Substitutions in a minibinder against a DUF493 domain protein

The target, a DUF493 domain-containing protein from Succinivibrionaceae: MTTIFEDNKQDKNQPGFKDLMQFPAVVDFRIIIDALEEDGLNKLKAEMNKLTNGQCMEVKGEPRVSSNGKYVSYTLPARVGSAELLKSVYKAVGALPFVKHIL

The starting minibinder, 92 residues long: QDEEDADEEFERLIQKYMAKFERLKRIFRRAIKNPKDPKFRKKIIKEFDKFFDKFEEFLMEFIDIHDFGKLVDPIIEFQKFMNALKRKARKQ

Structure prediction before any mutation:
């Protein structure tokens, strides 16, 4: 039998990813939305501030537009206080009807 | 015909990005264990940033024709690695 666990270290006896990330932490969320959504960035900021209790920061960098012009990506930094909130941001923002994807 | 080629290209790119993410995770674990080389940490942060930029470009190209919902958990994991590595780099 060759070595049993050479590719990914088994996580059973290793710290999980929760232990690697310390909270609170500022996370740069990239949110891809319909480019024609009226007031789309402000709607994103409002949802982020609701989720993070007012901890959404200024848009970082220039918006990035898809090659066909249909979509725009904004980078919104926000301070998150827990792994649970981090996951909730992805779920809640990703569920907004004008949001195509959050990464 | 073009749609079939795009589906094959999409699957190839997905596997490439997931493989790259797994490689970056292994490099990150090594970086935690050996924090003495600040150039190595800065290089890894740069590689994560490049990966994320390219991944975003990929998503935006295919977002109309493919469902990316199953990628949410890997993306959250990526964010955790990025923040942990950037926090370690600030001690330089």
């Amino acid at each position: 039998m060759t070595t049993i666990f050479e590719d990914n270290k088994q996580d059973k006896n290793q710290p999980g990813f929760k232990d690697l990330m310390q909270f609170p932490a500022v996370v740069d969320f990239r949110i891809i939305i319909d480019a024609l959504e009226e007031d789309g960035l402000n709607k994103l900021k409002a949802e982020m501030n609701k989720l993070t209790n007012g901890q959404c920061m200024e848009v970082k960098g220039e918006p990035r537009v898809s090659s066909n012009g249909k979509y725009v990506s904004y980078t919104l930094p926000a301070r998150v206080g827990s792994a649970e909130l981090l996951k909730s941001v992805y779920k809640a923002v990703g569920a907004l009807p004008f949001v195509k994807h959050i990464l | 015909q073009d749609e079939e080629d795009a589906d094959e290209e999409f699957e190839r790119l997905i596997q490439k990005y997931m493989a790259k993410f797994e490689r970056l995770k292994r490099i990150f674990r090594r970086a935690i264990k050996n924090p003495k080389d600040p150039k190595f940490r800065k290089k890894i942060i740069k590689e994560f940033d490049k990966f994320f930029d390219k991944f975003e470009e990929f998503l935006m190209e295919f977002i109309d024709i493919h469902d990316f919902g199953k990628l949410v958990d890997p993306i959250i994991e990526f964010q955790k690695f990025m923040n942990a590595l950037k926090r370690k780099a600030r001690k330089q």

All structures and binding outcomes described here came from computation, and none was measured.

The site centred on target strands bearing Arg30, Ile32, Tyr71, His101 and Leu103. The binder's second helix lay against them, with Met60 among target Ile32, Val65, Ser66, Tyr71, Val72 and Ser73. Its third helix met the target helix carrying Leu86 and Tyr90, and the loop carrying Phe17, Leu20, Met21 and Gln22. Each mutant was made from the best design so far, called the parent, and compared with it. Substitutions always refer to the binder.

1. F81K, N83D and R87K had this predicted consequence for binding: a loss. On the third helix, Phe81 had rested on target Phe17 and Leu20, Asn83 had touched Met21, and Arg87 had hydrogen-bonded to the backbone of Gln22 and Pro24. No replacement held a steady contact, and the binder shifted. The new charges probably suited this largely nonpolar loop poorly. The parent was kept.

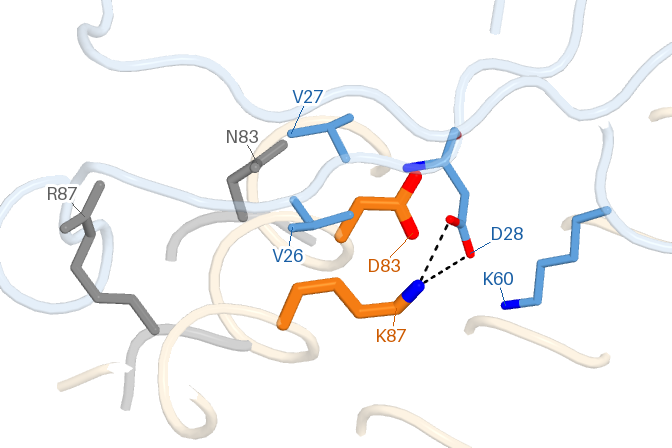
R87K and N83D near target Val26, Val27 and Asp28, with the old binder overlaid on the new pose, old side chains gray, new ones orange and target residues blue. In every panel, a dashed line is a polar contact in that particular model; some don't hold up in repeat predictions, and the text doesn't count them.

2. The F52K/M60Y mutant was compared with the parent, and its predicted binding was far worse. Binder Phe52 had covered target Arg30 and Leu103, whereas lysine only grazed Asp28. Tyr60 made new hydrogen bonds but gave up target Val65 and Val72. Lost nonpolar packing at either position could explain why the mutant fell behind.

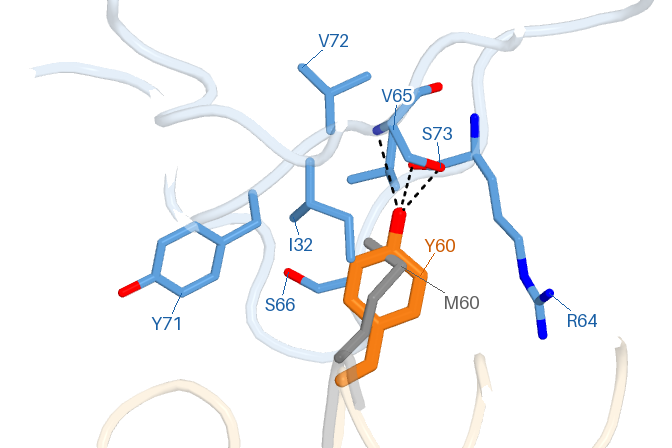
M60Y with target Ile32, Val65, Tyr71 and Ser73.

3. With I32M, I76M and R87Q, predicted binding went up. Binder residue 32, on the first helix, let go of target Leu20. Met76 kept target Lys87 and Tyr90 but not Leu86, and Gln87 kept the backbone hydrogen bond to Gln22 but not to Pro24. These thinner contacts did not explain the gain. All three substitutions entered the new parent.

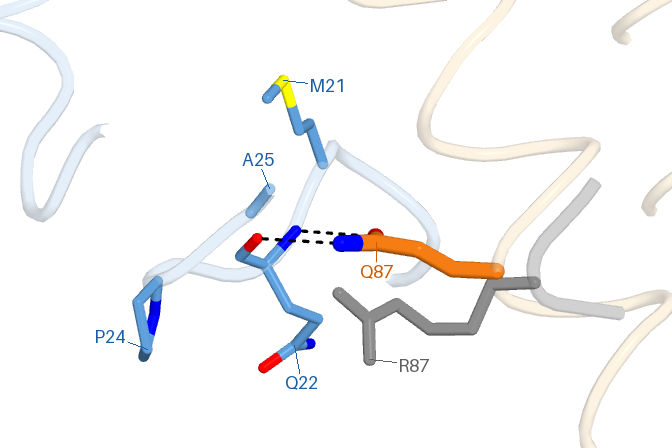
R87Q with target Met21, Gln22 and Pro24.

4. K80V and A84I together had this modelled effect on binding: little difference. Val80 stayed on target Met21 and traded Leu86 for Phe17 and Lys18, while Ile84 touched Leu20 and Met21 just as alanine had. The loop seemed to accept these branched side chains without rewarding them, and the parent stayed.

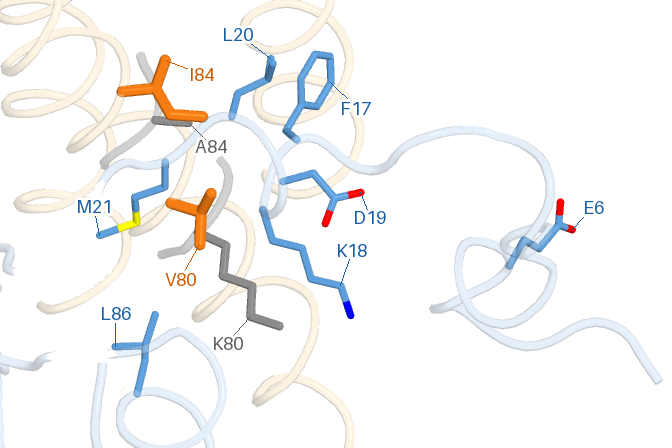
K80V and A84I with target Phe17, Leu20, Met21 and Leu86.

5. When the E22L/L59Y mutant was assessed, its expected binding was worse. Binder position 22 made no steady contact in either form. Leu59 had sat on target His101 and Leu103; tyrosine hydrogen-bonded to His101 and reached Ile32, but left Leu103. The binder moved and lost packing nearby, suggesting that the ring was too bulky. Neither substitution was kept.

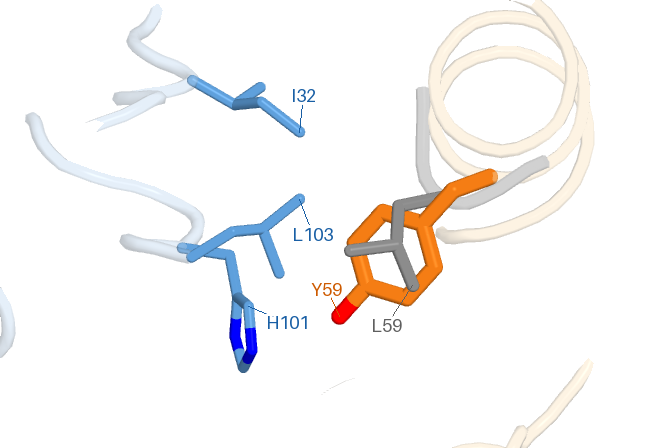
L59Y with target Ile32, His101 and Leu103.

6. Under M76R and Q79W, predicted binding went down. Arg76 exchanged target Lys87 for Leu103 and the backbone of Ile102. Trp79 retained glutamine's backbone hydrogen bonds to target Asp28 and Leu103 but lost the bond to Tyr90. In the shifted complex, binder Phe52 and Glu56 came off Leu103, perhaps crowded out by the larger side chains. The parent remained.

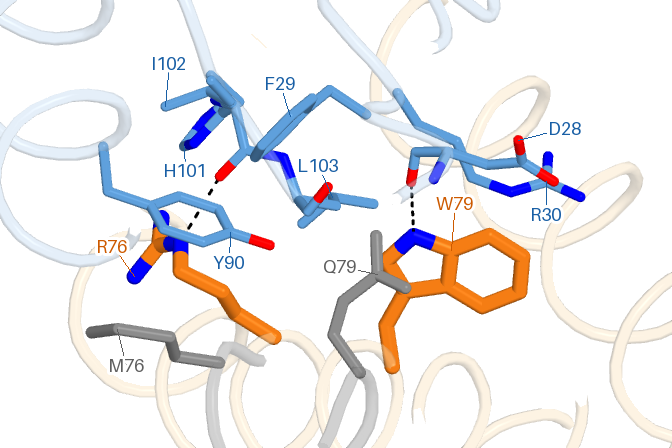
Q79W and M76R with target Asp28, Arg30, Tyr90 and Leu103.

7. R29Q, M60I and Q87E gave this computed result for binding: a large loss. Binder position 29 stayed clear of the target. Ile60 picked up target Arg64 but lost Val65 and Ser73, and Glu87 lost the bond to Gln22. A side chain branching close to the backbone may have fitted the pocket less well than flexible methionine, though Glu87 could share the blame. The mutant was dropped.

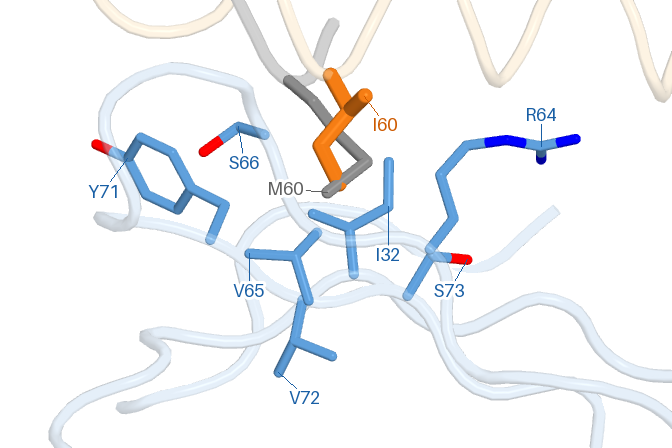
M60I with target Ile32, Arg64, Val65 and Ser73.

8. Set against the parent, the I75P/E77K mutant had far worse predicted binding. Binder Ile75 had packed against target Tyr90, His101 and Leu103, and proline held none of them. Lys77 found target Phe5, where glutamate had had no steady partner, but the binder moved. Proline lacks the amide hydrogen that helices rely on, so it may also have distorted the third helix. The parent stood.

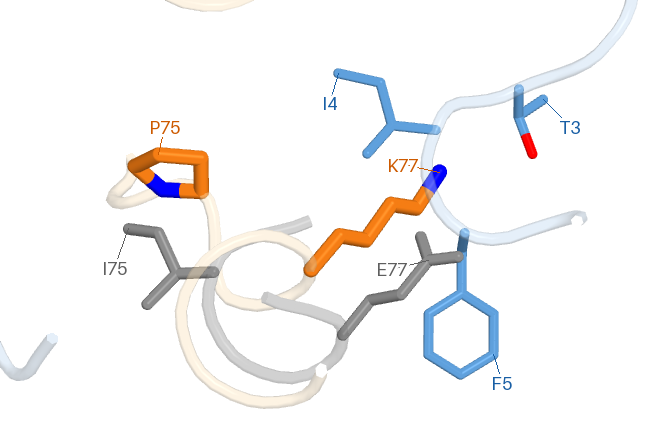
I75P and E77K near target Thr3, Ile4 and Phe5, with the old binder overlaid on the new pose.

9. With M60V, M76W and K80F, expected binding fell sharply. The complex could not be modelled reliably, so the new contacts were unknown. Valine shortened the side chain in the pocket by target Ile32, while two large rings replaced residues facing Tyr90 and Leu86. Any of these could have been responsible, and none was kept.

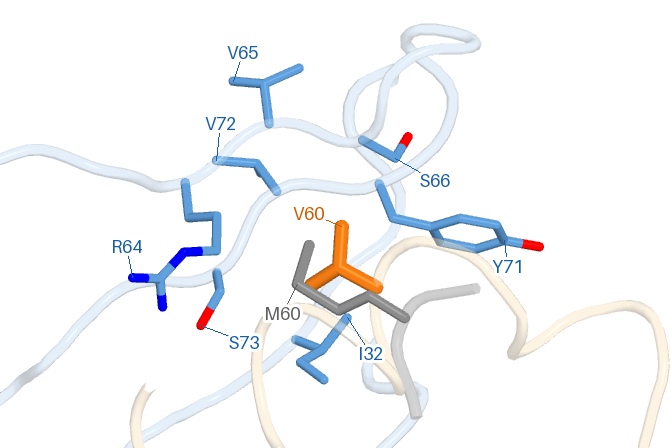
M60V with target Ile32, Val65 and Tyr71.

10. K25E, R29I and Q79N had this predicted consequence for binding: essentially none. On the first helix, previously unengaged positions now touched target Ile4 (Glu25) and brushed Phe17 (Ile29). Asn79 lost the bond to target Asp28 but still bonded to Tyr90 and the Leu103 backbone, so the shorter amide apparently did much the same job. The parent was retained.

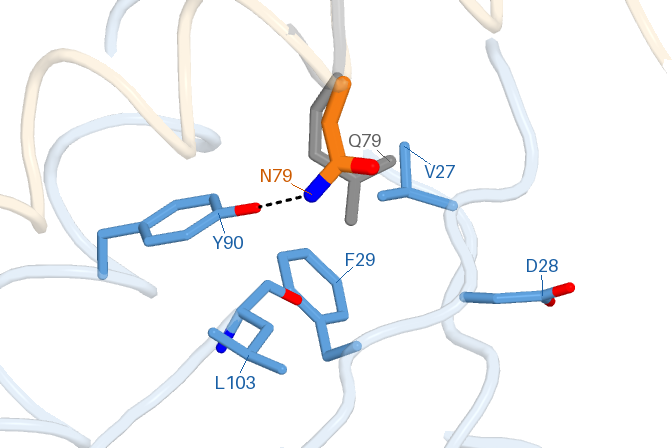
Q79N with target Asp28, Tyr90 and Leu103.

11. The M60L/E61L mutant was evaluated next, and its modelled binding was worse. Leu60 gained target Arg64 and a backbone bond to Ser67 but lost Val65, Tyr71 and Val72. Leu61 kept only a backbone bond to Ser67, and the shifted binder lost its Phe52 contacts. Similar size and hydrophobicity seemed insufficient to mimic methionine, although E61L clouded the comparison. The mutant was discarded.

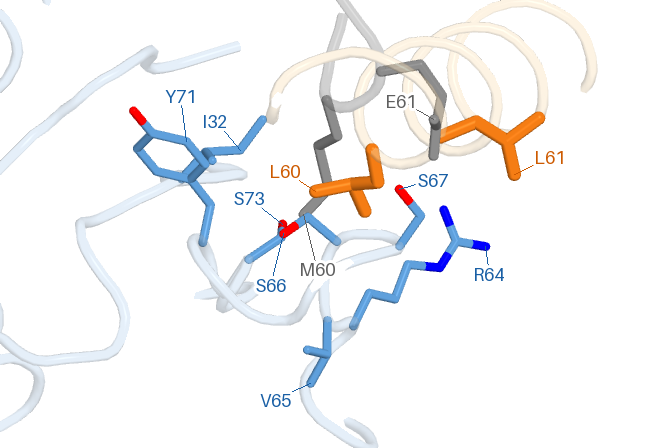
M60L and E61L with target Ile32, Val65, Ser67 and Tyr71.

12. With N83Q and Q87P, predicted binding declined. Gln83 added target Val27 to its contact with Met21, but Pro87 lost hold of Gln22. Farther away, binder Asp64 lost its salt bridge to target Lys70 and its hydrogen bond to Tyr71. These losses probably outweighed the added packing, and the parent stayed.

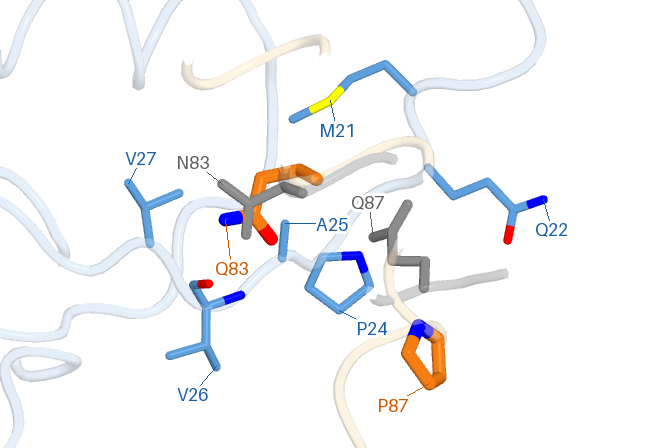
N83Q and Q87P with target Met21, Gln22 and Val27.

13. E22S and M60G had this computed effect on binding: a large loss. Binder position 22 again made no steady contact. Gly60 merely skimmed target Ser66, Asn68 and Tyr71, and the binder shifted. Glycine leaves a cavity and tends to destabilize helices, making M60G the likelier cause. Neither was carried forward.

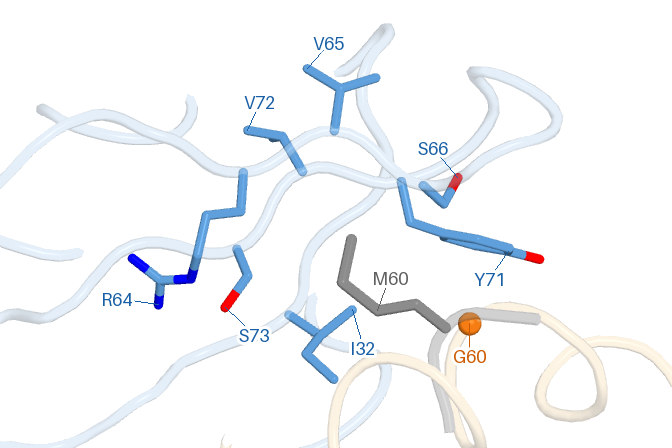
M60G with target Ile32, Ser66 and Tyr71.

14. The E56Y/E61L/Q87Y mutant was weighed against the parent, and its predicted binding was worse. Tyr56 kept the hydrogen bond to target Ser73 but could not replace glutamate's salt bridges to Arg30 and Arg64. Leu61 kept just a backbone bond to Ser67, and Tyr87 moved from Gln22 to Val27 and Asp28 as the binder shifted. Removing an acid beside two arginines was a plausible cause. The parent remained.

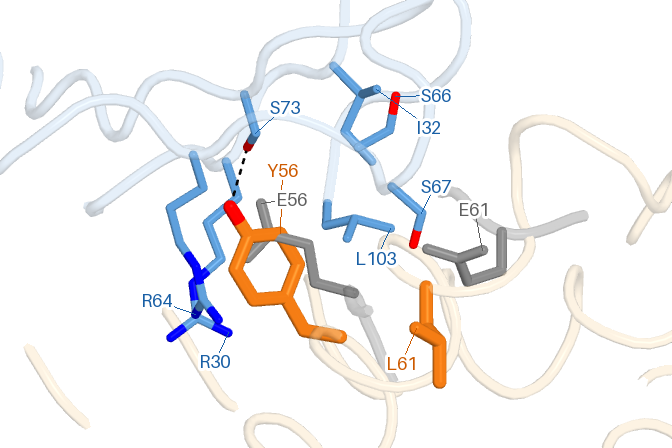
E56Y and E61L with target Arg30, Arg64, Ser67 and Ser73.

15. Under F52Y and Q87S, expected binding went down. Tyr52 lost target Leu103 and scarcely reached Arg30, while Ser87 left Gln22 for Ala25. In the altered pose, binder Ile75 also came off Tyr90 and Leu103. The added hydroxyl may have been unwelcome at position 52, or serine too short at 87. Both were dropped.

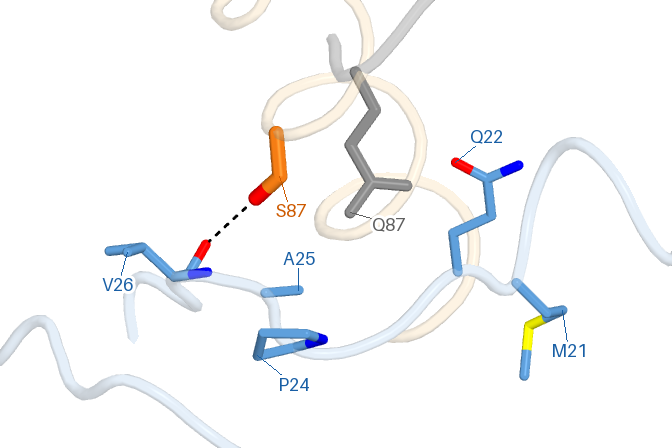
Q87S with target Gln22, Pro24 and Ala25.

16. I75P and N83V gave this predicted result for binding: a loss. Val83 packed on target Val27 as well as Met21, but Pro75 again abandoned Tyr90, His101 and Leu103, touching Phe5 in a shifted complex. Two losses with different companions pointed to the proline. The parent was kept.

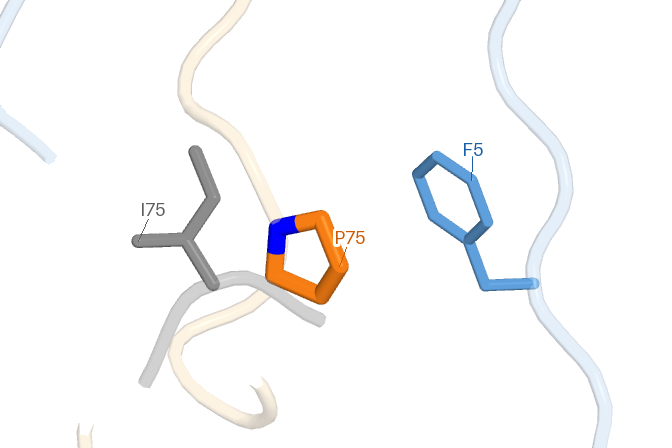
I75P near target Phe5, with the old binder overlaid on the new pose.

17. The I27L/L59T mutant was compared with the parent, and its computed binding was better. Binder position 27 had no steady contact before or after. Thr59 kept target His101 and exchanged Leu103 for Ile32, while binder Phe55 took up Leu103. Tyrosine had reached the same residues but displaced the binder, so threonine's smaller size may have mattered; an indirect effect of I27L was also possible. This became the parent.

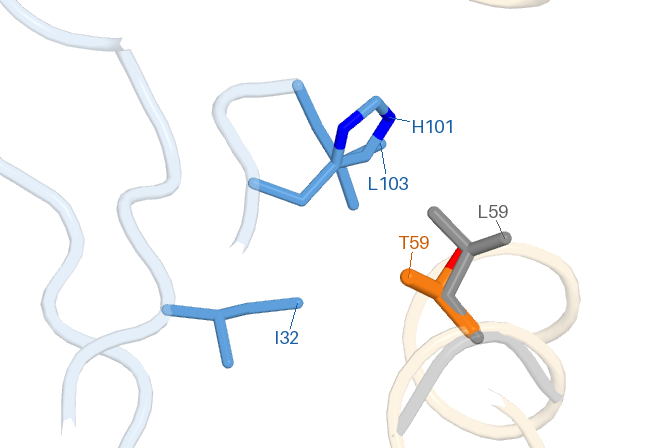
L59T with target Ile32, His101 and Leu103.

18. With F81L and Q87Y, predicted binding rose. Binder residue 81 switched from target Leu20 to Phe17, and Tyr87 lay against Gln22 without glutamine's hydrogen bond. Binder Glu56 gained packing on target Arg30, and Ile75 on His101. Q87Y had also appeared in a poorer mutant, so its value probably depended on its companions, and neither substitution could be credited alone. Both were kept.

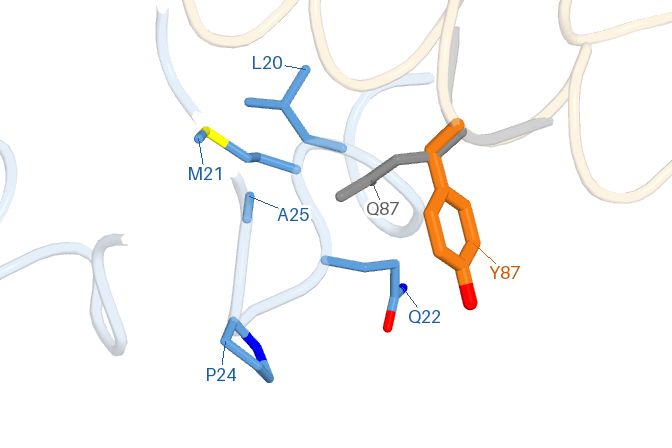
Q87Y with target Met21, Gln22 and Pro24.

This last mutant was the best overall, with a confidently modelled interface and far better predicted binding than the start. It carried I27L, I32M, L59T, I76M, F81L and R87Y.

Its sequence: QDEEDADEEFERLIQKYMAKFERLKRLFRRAMKNPKDPKFRKKIIKEFDKFFDKFEEFTMEFIDIHDFGKLVDPIMEFQKLMNALKYKARKQ

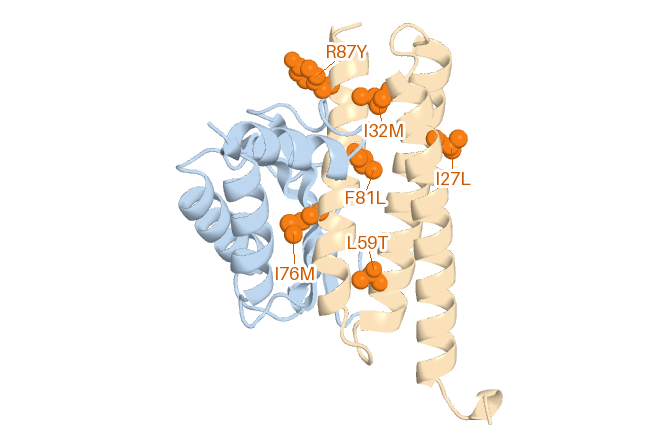
The final complex, with the target pale blue, the binder pale orange and side chains that differ from the start as orange spheres.

Because substitutions always came in groups, preferences at single positions remained inferences. The predictions favored a preserved binder core: flexible Met60 in the pocket by target Ile32, Val65 and Tyr71, Phe52 over Arg30 and Leu103, and aliphatic Ile75 against Tyr90, His101 and Leu103. Around it they favored acidic Glu56 facing target Arg30 and Arg64, and an amide at binder position 79 bonding to Tyr90. Binder Asp53 and Asp64, never varied, supplied further salt bridges.

Predicted gains came with modest changes beside that core, including small Thr59 and nonpolar Met76, and with uncharged Leu81 and Tyr87 along the target's Phe17 to Gln22 loop. The predictions argued against replacing Met60 or Phe52, removing the charge at 56, putting proline in the third helix, placing large rings at 59 or 79, and adding charges at 81 and 83.